The binder covers a patch of 4-hydroxybenzoyl-CoA thioesterase, from a Planctomycetaceae bacterium, where strands offer backbone hydrogen bonds and small nonpolar side chains, flanked by aromatic rings and charged residues.

The target sequence is: MSSPFVYSQRVEFRDTDAAGVAHFSTFFIWMEEAEHAALRNIGTSVVAKRDGITMSWPRVAAKCDYKSPVRFEDLLEVHVSIEKLGTRSVTYHFVFYSGDRELAVGTITTVCCQLVDGKWTSADIPSDIRAKLESLVIAA

The starting design is a 91-residue minibinder: GGGAGIKMNEDEVMMFLLNLKHHNAYMAEMLGEENQEEIRKVLKKFSKEELEKLAEVLELFVKLVDEIGDEELKKAYEKLKKMVEEVIKEH

Here is the predicted structure of the unmutated complex.
Amino acid sequence: MSSPFVYSQRVEFRDTDAAGVAHFSTFFIWMEEAEHAALRNIGTSVVAKRDGITMSWPRVAAKCDYKSPVRFEDLLEVHVSIEKLGTRSVTYHFVFYSGDRELAVGTITTVCCQLVDGKWTSADIPSDIRAKLESLVIAA
Amino acid sequence: GGGAGIKMNEDEVMMFLLNLKHHNAYMAEMLGEENQEEIRKVLKKFSKEELEKLAEVLELFVKLVDEIGDEELKKAYEKLKKMVEEVIKEH
């Protein structure tokens, strides 16, 4: 039940430098893709419209600690979970694997925001969305 | 390639600035002394209107980061906002 969501991605040539090693910036793209996939899997999205109000989740912090090179043709598994589910914020946790080899560990912190009268402001996570996010929290 | 603690080239600075919402954990390291001159050079390549929009986004992010209580990251966003504002004045 509380297993992390797994996003799979083949490392393509465009993801790598001349030596066949992934650019550090590519890890952030993969984390974003994995986050989006996890949210779709639980029935929500990073952008939504609710009763005419646009909601969004600006990423206010992102970090990735690289442990091993990632190479062209590696089959990545990105394990996505929620490390912290706050009142208005979510910190996602990402562990990158290729087979049993841990390649990197990252986090992204987002803040729930609404567009009201042309201005973005933080807002409490709606209860229905919070309930969906709880399925990604590593505590089970 | 470049990264925190290593001098960034122009392309790396440009990607950093264009993707701030995705790459902000290294903000303090990227705003270290070794990168500030290059960041200012790249900022000068944006139009005044683009810089003003960037300053608005940075102001929002300072507020959002303040809400989550990350003082180090807040200082990094404030530092970049000040650099952007300085470049705006030079335009």
């Amino acid at each position: 039940m509380s297993s992390p969501f797994v996003y799979s991605q083949r490392v393509e040539f465009r993801d790598t430098d001349a030596a066949g090693v992934a650019h550090f910036s590519t890890f952030f793209i993969w984390m974003e893709e994995a986050e989006h996939a996890a949210l779709r899997n639980i029935g929500t999205s990073v952008v939504a419209k609710r009763d005419g109000i646009t909601m969004s989740w600006p990423r206010v912090a992102a970090k990735c600690d690289y442990k091993s090179p990632v190479r062209f043709e590696d089959l990545l598994e990105v394990h996505v979970s929620i490390e912290k589910l706050g009142t208005r914020s979510v910190t996602y946790h990402f562990v990158f694997y290729s087979g049993d080899r841990e390649l990197a560990v990252g986090t992204i912190t987002t803040v729930c925001c609404q567009l009201v009268d042309g201005k973005w402001t933080s807002a409490d996570i709606p209860s229905d969305i919070r309930a969906k996010l709880e399925s990604l929290v590593i505590a089970a | 390639g470049g990264g925190a603690g290593i001098k960034m080239n122009e392309d790396e600075v440009m990607m950093f600035l264009l993707n701030l919402k995705h790459h902000n954990a290294y903000m303090a390291e990227m705003l270290g002394e070794e990168n500030q001159e290059e960041i200012r050079k790249v900022l000068k390549k944006f139009s005044k209107e683009e810089l003003e929009k960037l300053a608005e986004v940075l102001e929002l992010f300072v507020k959002l980061v303040d809400e989550i209580g990350d003082e180090e990251l807040k200082k990094a966003y404030e530092k970049l906002k000040k650099m952007v504002e300085e470049v705006i004045k030079e335009h």

A binder loop lies along target residues 59 to 63, while the binder's third helix covers the target's Pro58, Val60 and Trp120. Each edit changes the running best, initially this starting binder. All structures and binding effects here are computed, and only experiments could confirm them.

## Design 1: Leu60

Would a design with alanine in place of Leu60 bind the target better or worse than the running best? Worse, the prediction says. Leucine rests against the target's Trp120, whereas the alanine variant has no reliable placement. A methyl group is probably too short to reach that ring.

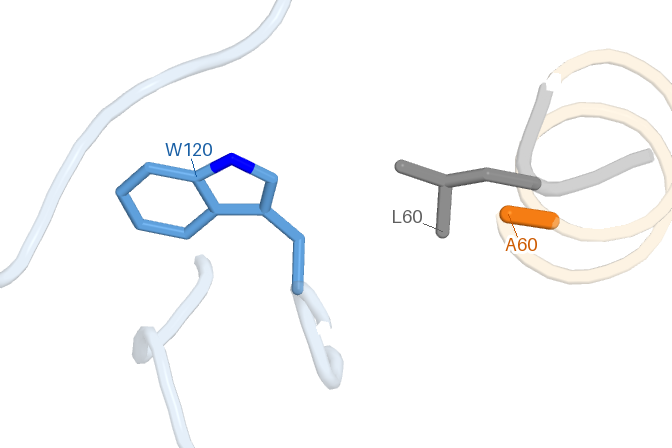
Alanine (orange) in place of Leu60 (gray), with the target's Trp120 in blue. Only one of the repeated predictions is pictured each time, with dashes for its possible hydrogen bonds; some don't hold up in repeat predictions, and the text doesn't count them.

## Design 2: Ala28

With valine in place of Ala28, is binding predicted to drop? No, it stays about level, and alanine remains. Neither residue keeps a hold on the target. Nearby, the binder's Ala25 trades a backbone hydrogen bond with target Ala62 for contact with target Phe28.

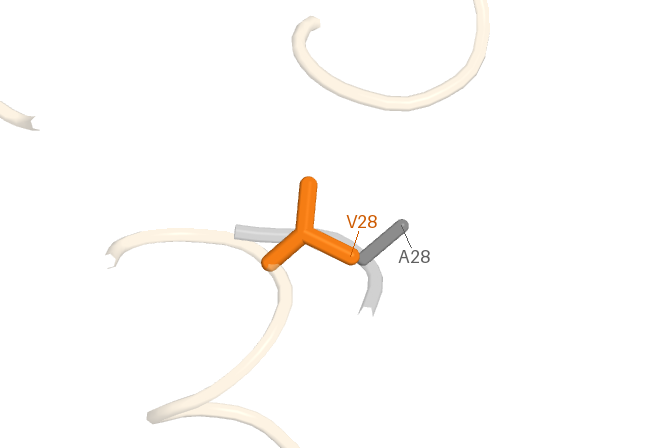
Valine in place of Ala28, with no target residue close enough to draw.

## Design 3: Gly2

Does aspartate in place of Gly2 hurt binding? No, predicted binding is essentially unchanged. Neither residue engages the target from this end of the chain, and the starting design stays.

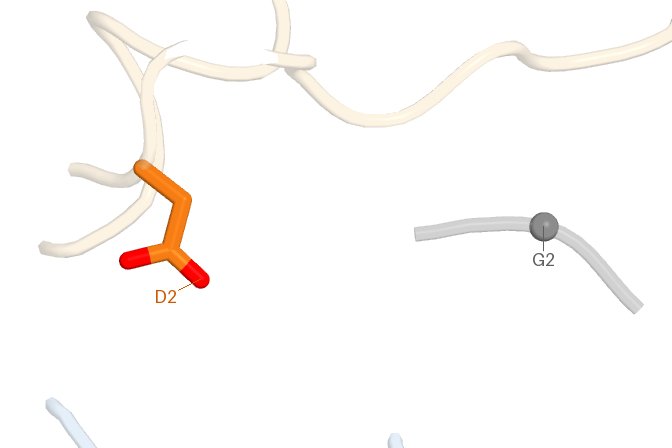
Aspartate in place of Gly2, with the old binder overlaid on the new.

## Design 4: Met27

Should we expect glutamine in place of Met27 to boost binding? Yes, a large boost is predicted, and this becomes the running best. Methionine has no lasting contact, but glutamine lies against the target's Phe24 and Phe28 and forms a backbone hydrogen bond with its Ala62.

The binder also shifts: its His23 meets target Pro58, and both its His23 backbone and Asn24 hydrogen-bond to target Arg59. The gain may therefore reflect better seating of the whole loop.

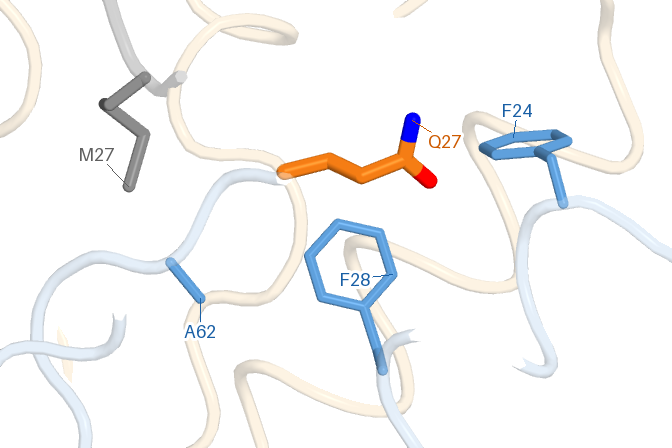
Glutamine in place of Met27, overlaid beside the target's Phe24, Phe28 and Ala62.

## Design 5: Met30

Is a binder with phenylalanine in place of Met30 at least as good as the running best? Yes, it is predicted to roughly match it, though the edit is not kept. Neither side chain settles against the target, so the ring apparently adds nothing.

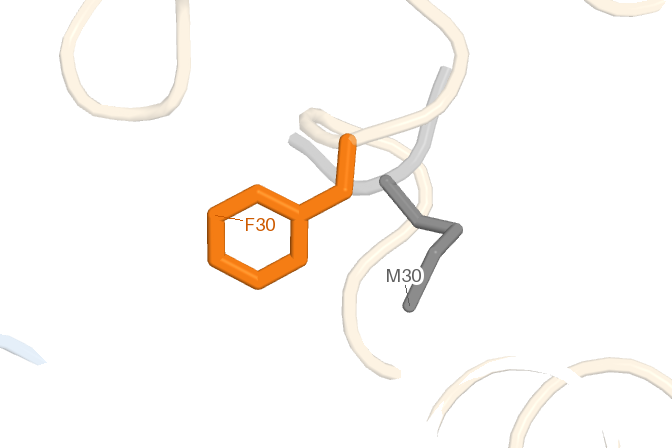
Phenylalanine in place of Met30, with no target residue in drawing range.

## Design 6: Leu73

How does predicted affinity change with glutamate in place of Leu73? It holds steady, and leucine stays. From the fourth helix, leucine only grazes the target's Val60 and Ala61, while glutamate leans on that alanine. The position seems peripheral enough to tolerate a charge.

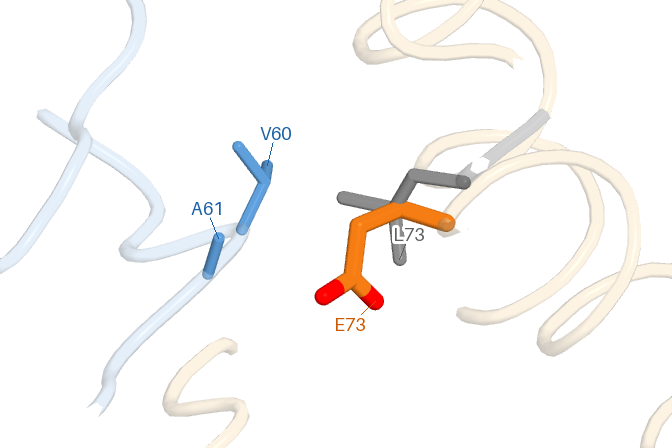
Glutamate in place of Leu73, with the target's Val60 and Ala61.

## Design 7: Tyr77

Would a design with leucine in place of Tyr77 bind better or worse? It is predicted to bind worse. Tyrosine hydrogen-bonds to the backbone of target Val60. Leucine, shorter and lacking a hydroxyl, loses touch with the target, which plausibly explains the decline.

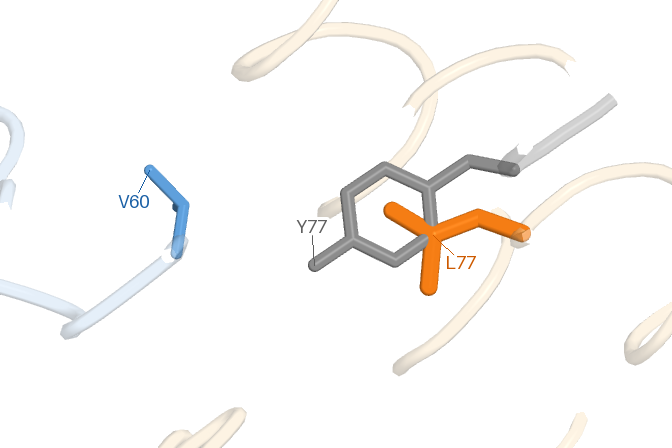
Leucine in place of Tyr77, with the target's Val60.

## Design 8: Glu67

Suppose we put lysine in place of Glu67: is binding predicted to drop? Yes, sharply. Glutamate forms a salt bridge with the target's Arg88 and a hydrogen bond with its Ser122. With lysine, no dependable arrangement emerges, probably because reversing the charge turns attraction to the arginine into repulsion.

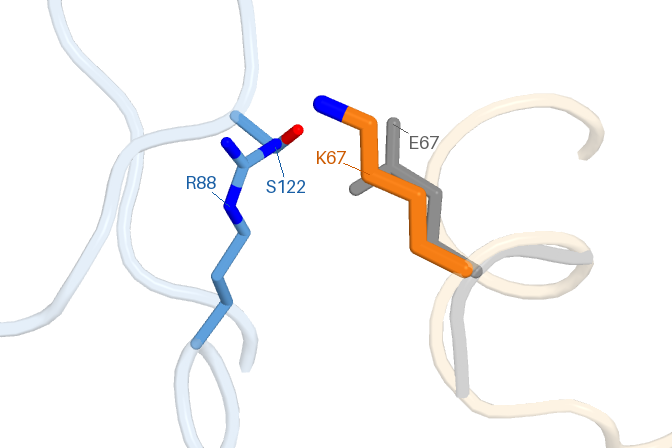
Lysine in place of Glu67, overlaid beside the target's Arg88 and Ser122.

## Design 9: Gln27

Does phenylalanine in place of Gln27 hurt binding? Yes, predicted binding suffers badly. Glutamine's contacts with the target's Phe24, Phe28 and Ala62 vanish. The binder shifts, bringing its Ile68 against target Thr109 but losing loop hydrogen bonds to target Arg59. Since methionine also fails to engage here, hydrophobicity alone seems insufficient.

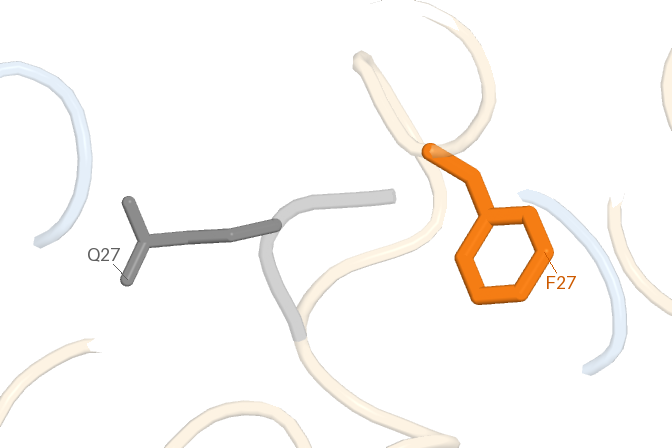
Phenylalanine in place of Gln27, with the old binder overlaid on the new.

## Design 10: Phe61

Should isoleucine in place of Phe61 boost binding? No, expect a steep decline. The ring covers the target's Pro58, Arg59 and Val60, while isoleucine, shorter and branched near the backbone, holds none of them. Despite new loop contacts, the disruption appears to spread: the binder's Glu67 loses its salt bridge and its Gln27 leaves target Phe24.

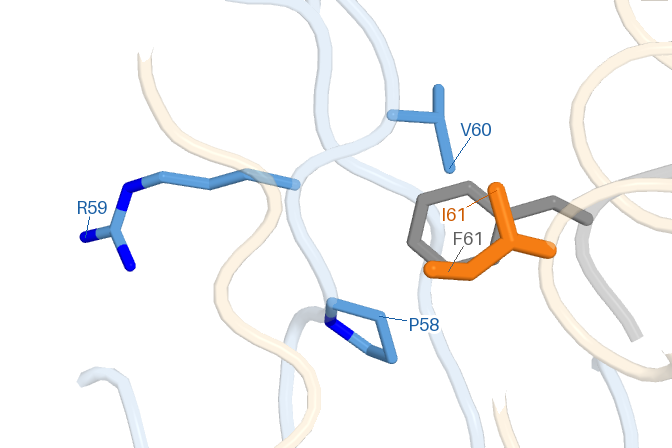
Isoleucine in place of Phe61, with the target's Pro58, Arg59 and Val60.

## Design 11: Tyr26

Does a design with phenylalanine in place of Tyr26 measure up to the running best? Yes, predicted binding is about equal, and tyrosine stays. The ring still meets target Phe28 but loses the hydrogen bond to target Glu32 and contact with target Arg59 and Ala62. The binder's Asn24 also releases that arginine. The contacts do not explain why this costs so little.

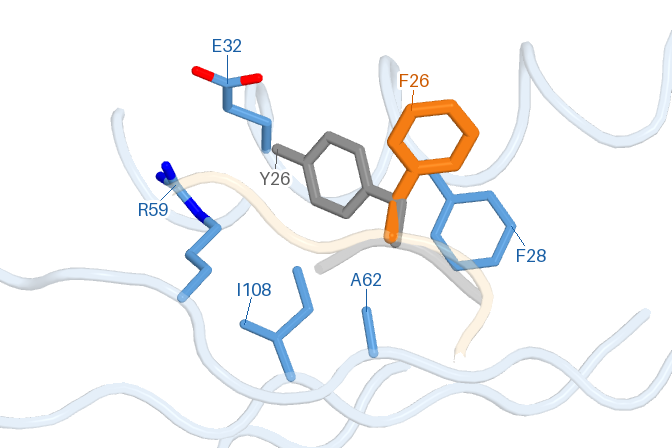
Phenylalanine in place of Tyr26, with target residues including Phe28, Glu32 and Arg59.

## Design 12: Ala28

What does valine in place of Ala28 do to predicted affinity now? It rises, making this the running best. Alanine only brushes target Ala62, whereas valine forms a backbone hydrogen bond with it and nestles against target Ala61. The same edit is neutral before Gln27 arrives, suggesting that the reseated loop brings position 28 within reach.

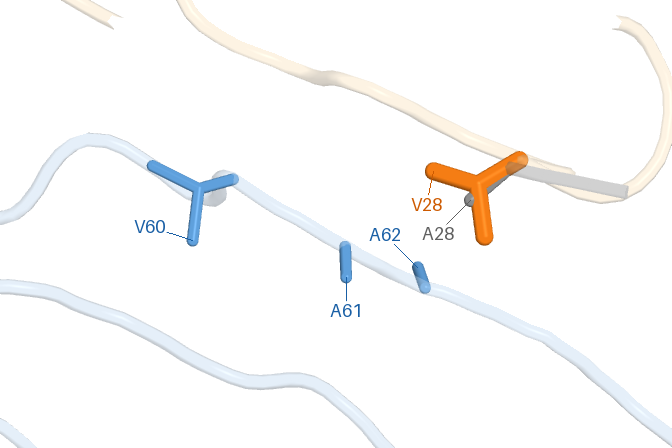
Valine in place of Ala28, with the target's Val60, Ala61 and Ala62.

## Design 13: Gly3

With glutamate in place of Gly3, would the design bind more or less tightly than the running best? Neither: the prediction is about the same, and glycine stays. As at position 2, neither residue has a persistent partner on the target.

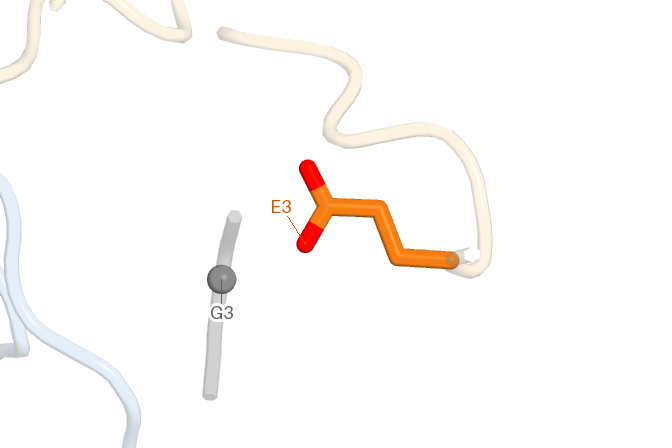
Glutamate in place of Gly3, with the old binder overlaid on the new.

## Design 14: Phe61

With glutamate in place of Phe61, is binding predicted to drop? Yes, by a lot. The ring's fit over the target's Pro58, Arg59 and Val60 gives way to an uncertain placement of the binder. Despite the arginine, this largely nonpolar spot probably cannot repay the cost of stripping water from a carboxylate.

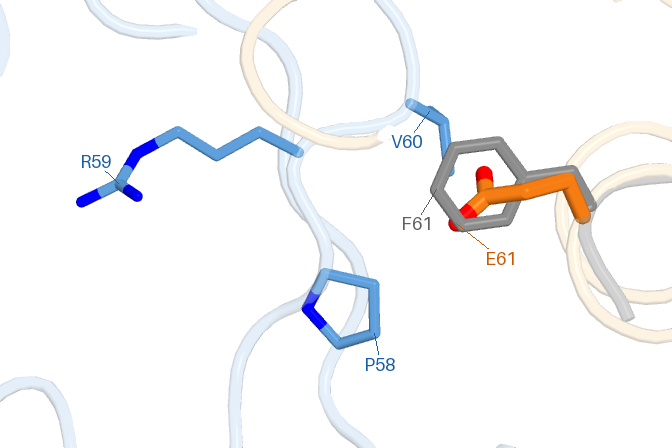
Glutamate in place of Phe61, overlaid beside the target's Pro58, Arg59 and Val60.

## Design 15: Asn24

Does aspartate in place of Asn24 hurt binding? No, computed binding is essentially unchanged, and asparagine stays. The hydrogen bond to target Arg59 becomes a salt bridge, but the new negative charge also sits near target Glu32. Attraction and repulsion may cancel.

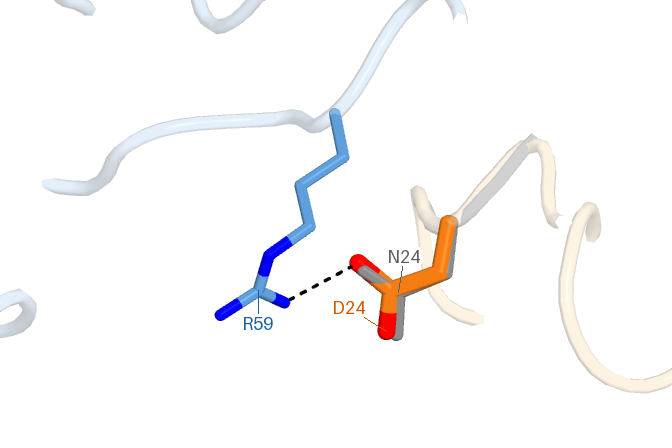
Aspartate in place of Asn24, with the target's Arg59.

## Design 16: Phe61

Should we expect a boost from leucine in place of Phe61? No, expect a decline. Leucine keeps contact with the target's Val60 but not its Pro58 or Arg59. The binder gains contacts through Asn24 and Leu73, while its Ala25 and Tyr26 lose links to target Ala62. Leucine seems only a partial substitute for the broad ring.

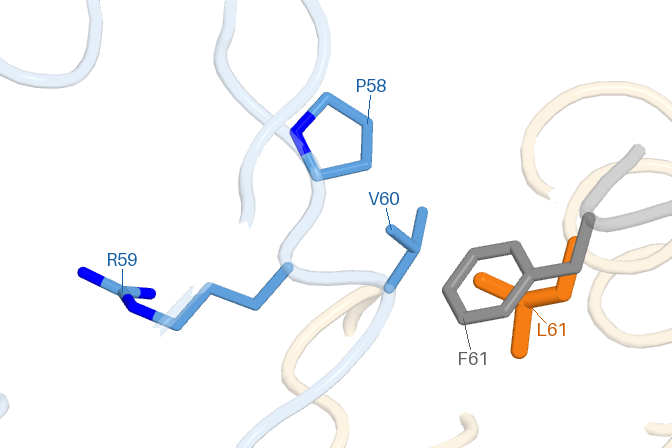
Leucine in place of Phe61, with the target's Pro58, Arg59 and Val60.

## What this target wants

The best design overall carries glutamine in place of Met27 and valine in place of Ala28. It is predicted to bind far better than the start, with a confidently modelled interface.

Its sequence is: GGGAGIKMNEDEVMMFLLNLKHHNAYQVEMLGEENQEEIRKVLKKFSKEELEKLAEVLELFVKLVDEIGDEELKKAYEKLKKMVEEVIKEH

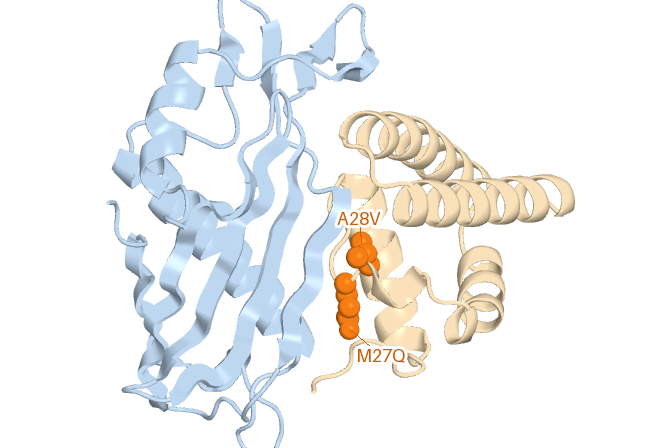
The final complex, with the target pale blue, the binder pale orange and the changed side chains as orange spheres.

The predictions favor a binder loop that hydrogen-bonds to the backbone of the target's Arg59 and Ala62. Within that loop they prefer Gln27 against the target's phenylalanines and, with that glutamine present, Val28. Either tyrosine or phenylalanine serves at position 26, and either asparagine or aspartate at 24.

On the binder's helices, they favor leucine's nonpolar reach at 60, an aromatic ring at 61, a negative charge at 67 facing target Arg88, and a hydrogen-bonding tyrosine at 77. The binder's Leu64 also lies on the nonpolar patch, though no edit tests it.

They disfavor shrinking Leu60, replacing Phe61 with an aliphatic or acidic residue, reversing the charge of Glu67, trading Tyr77 for leucine, or putting methionine or phenylalanine at 27. The edits tried at binder positions 2, 3, 30 and 73, outside the interface or at its rim, make little predicted difference.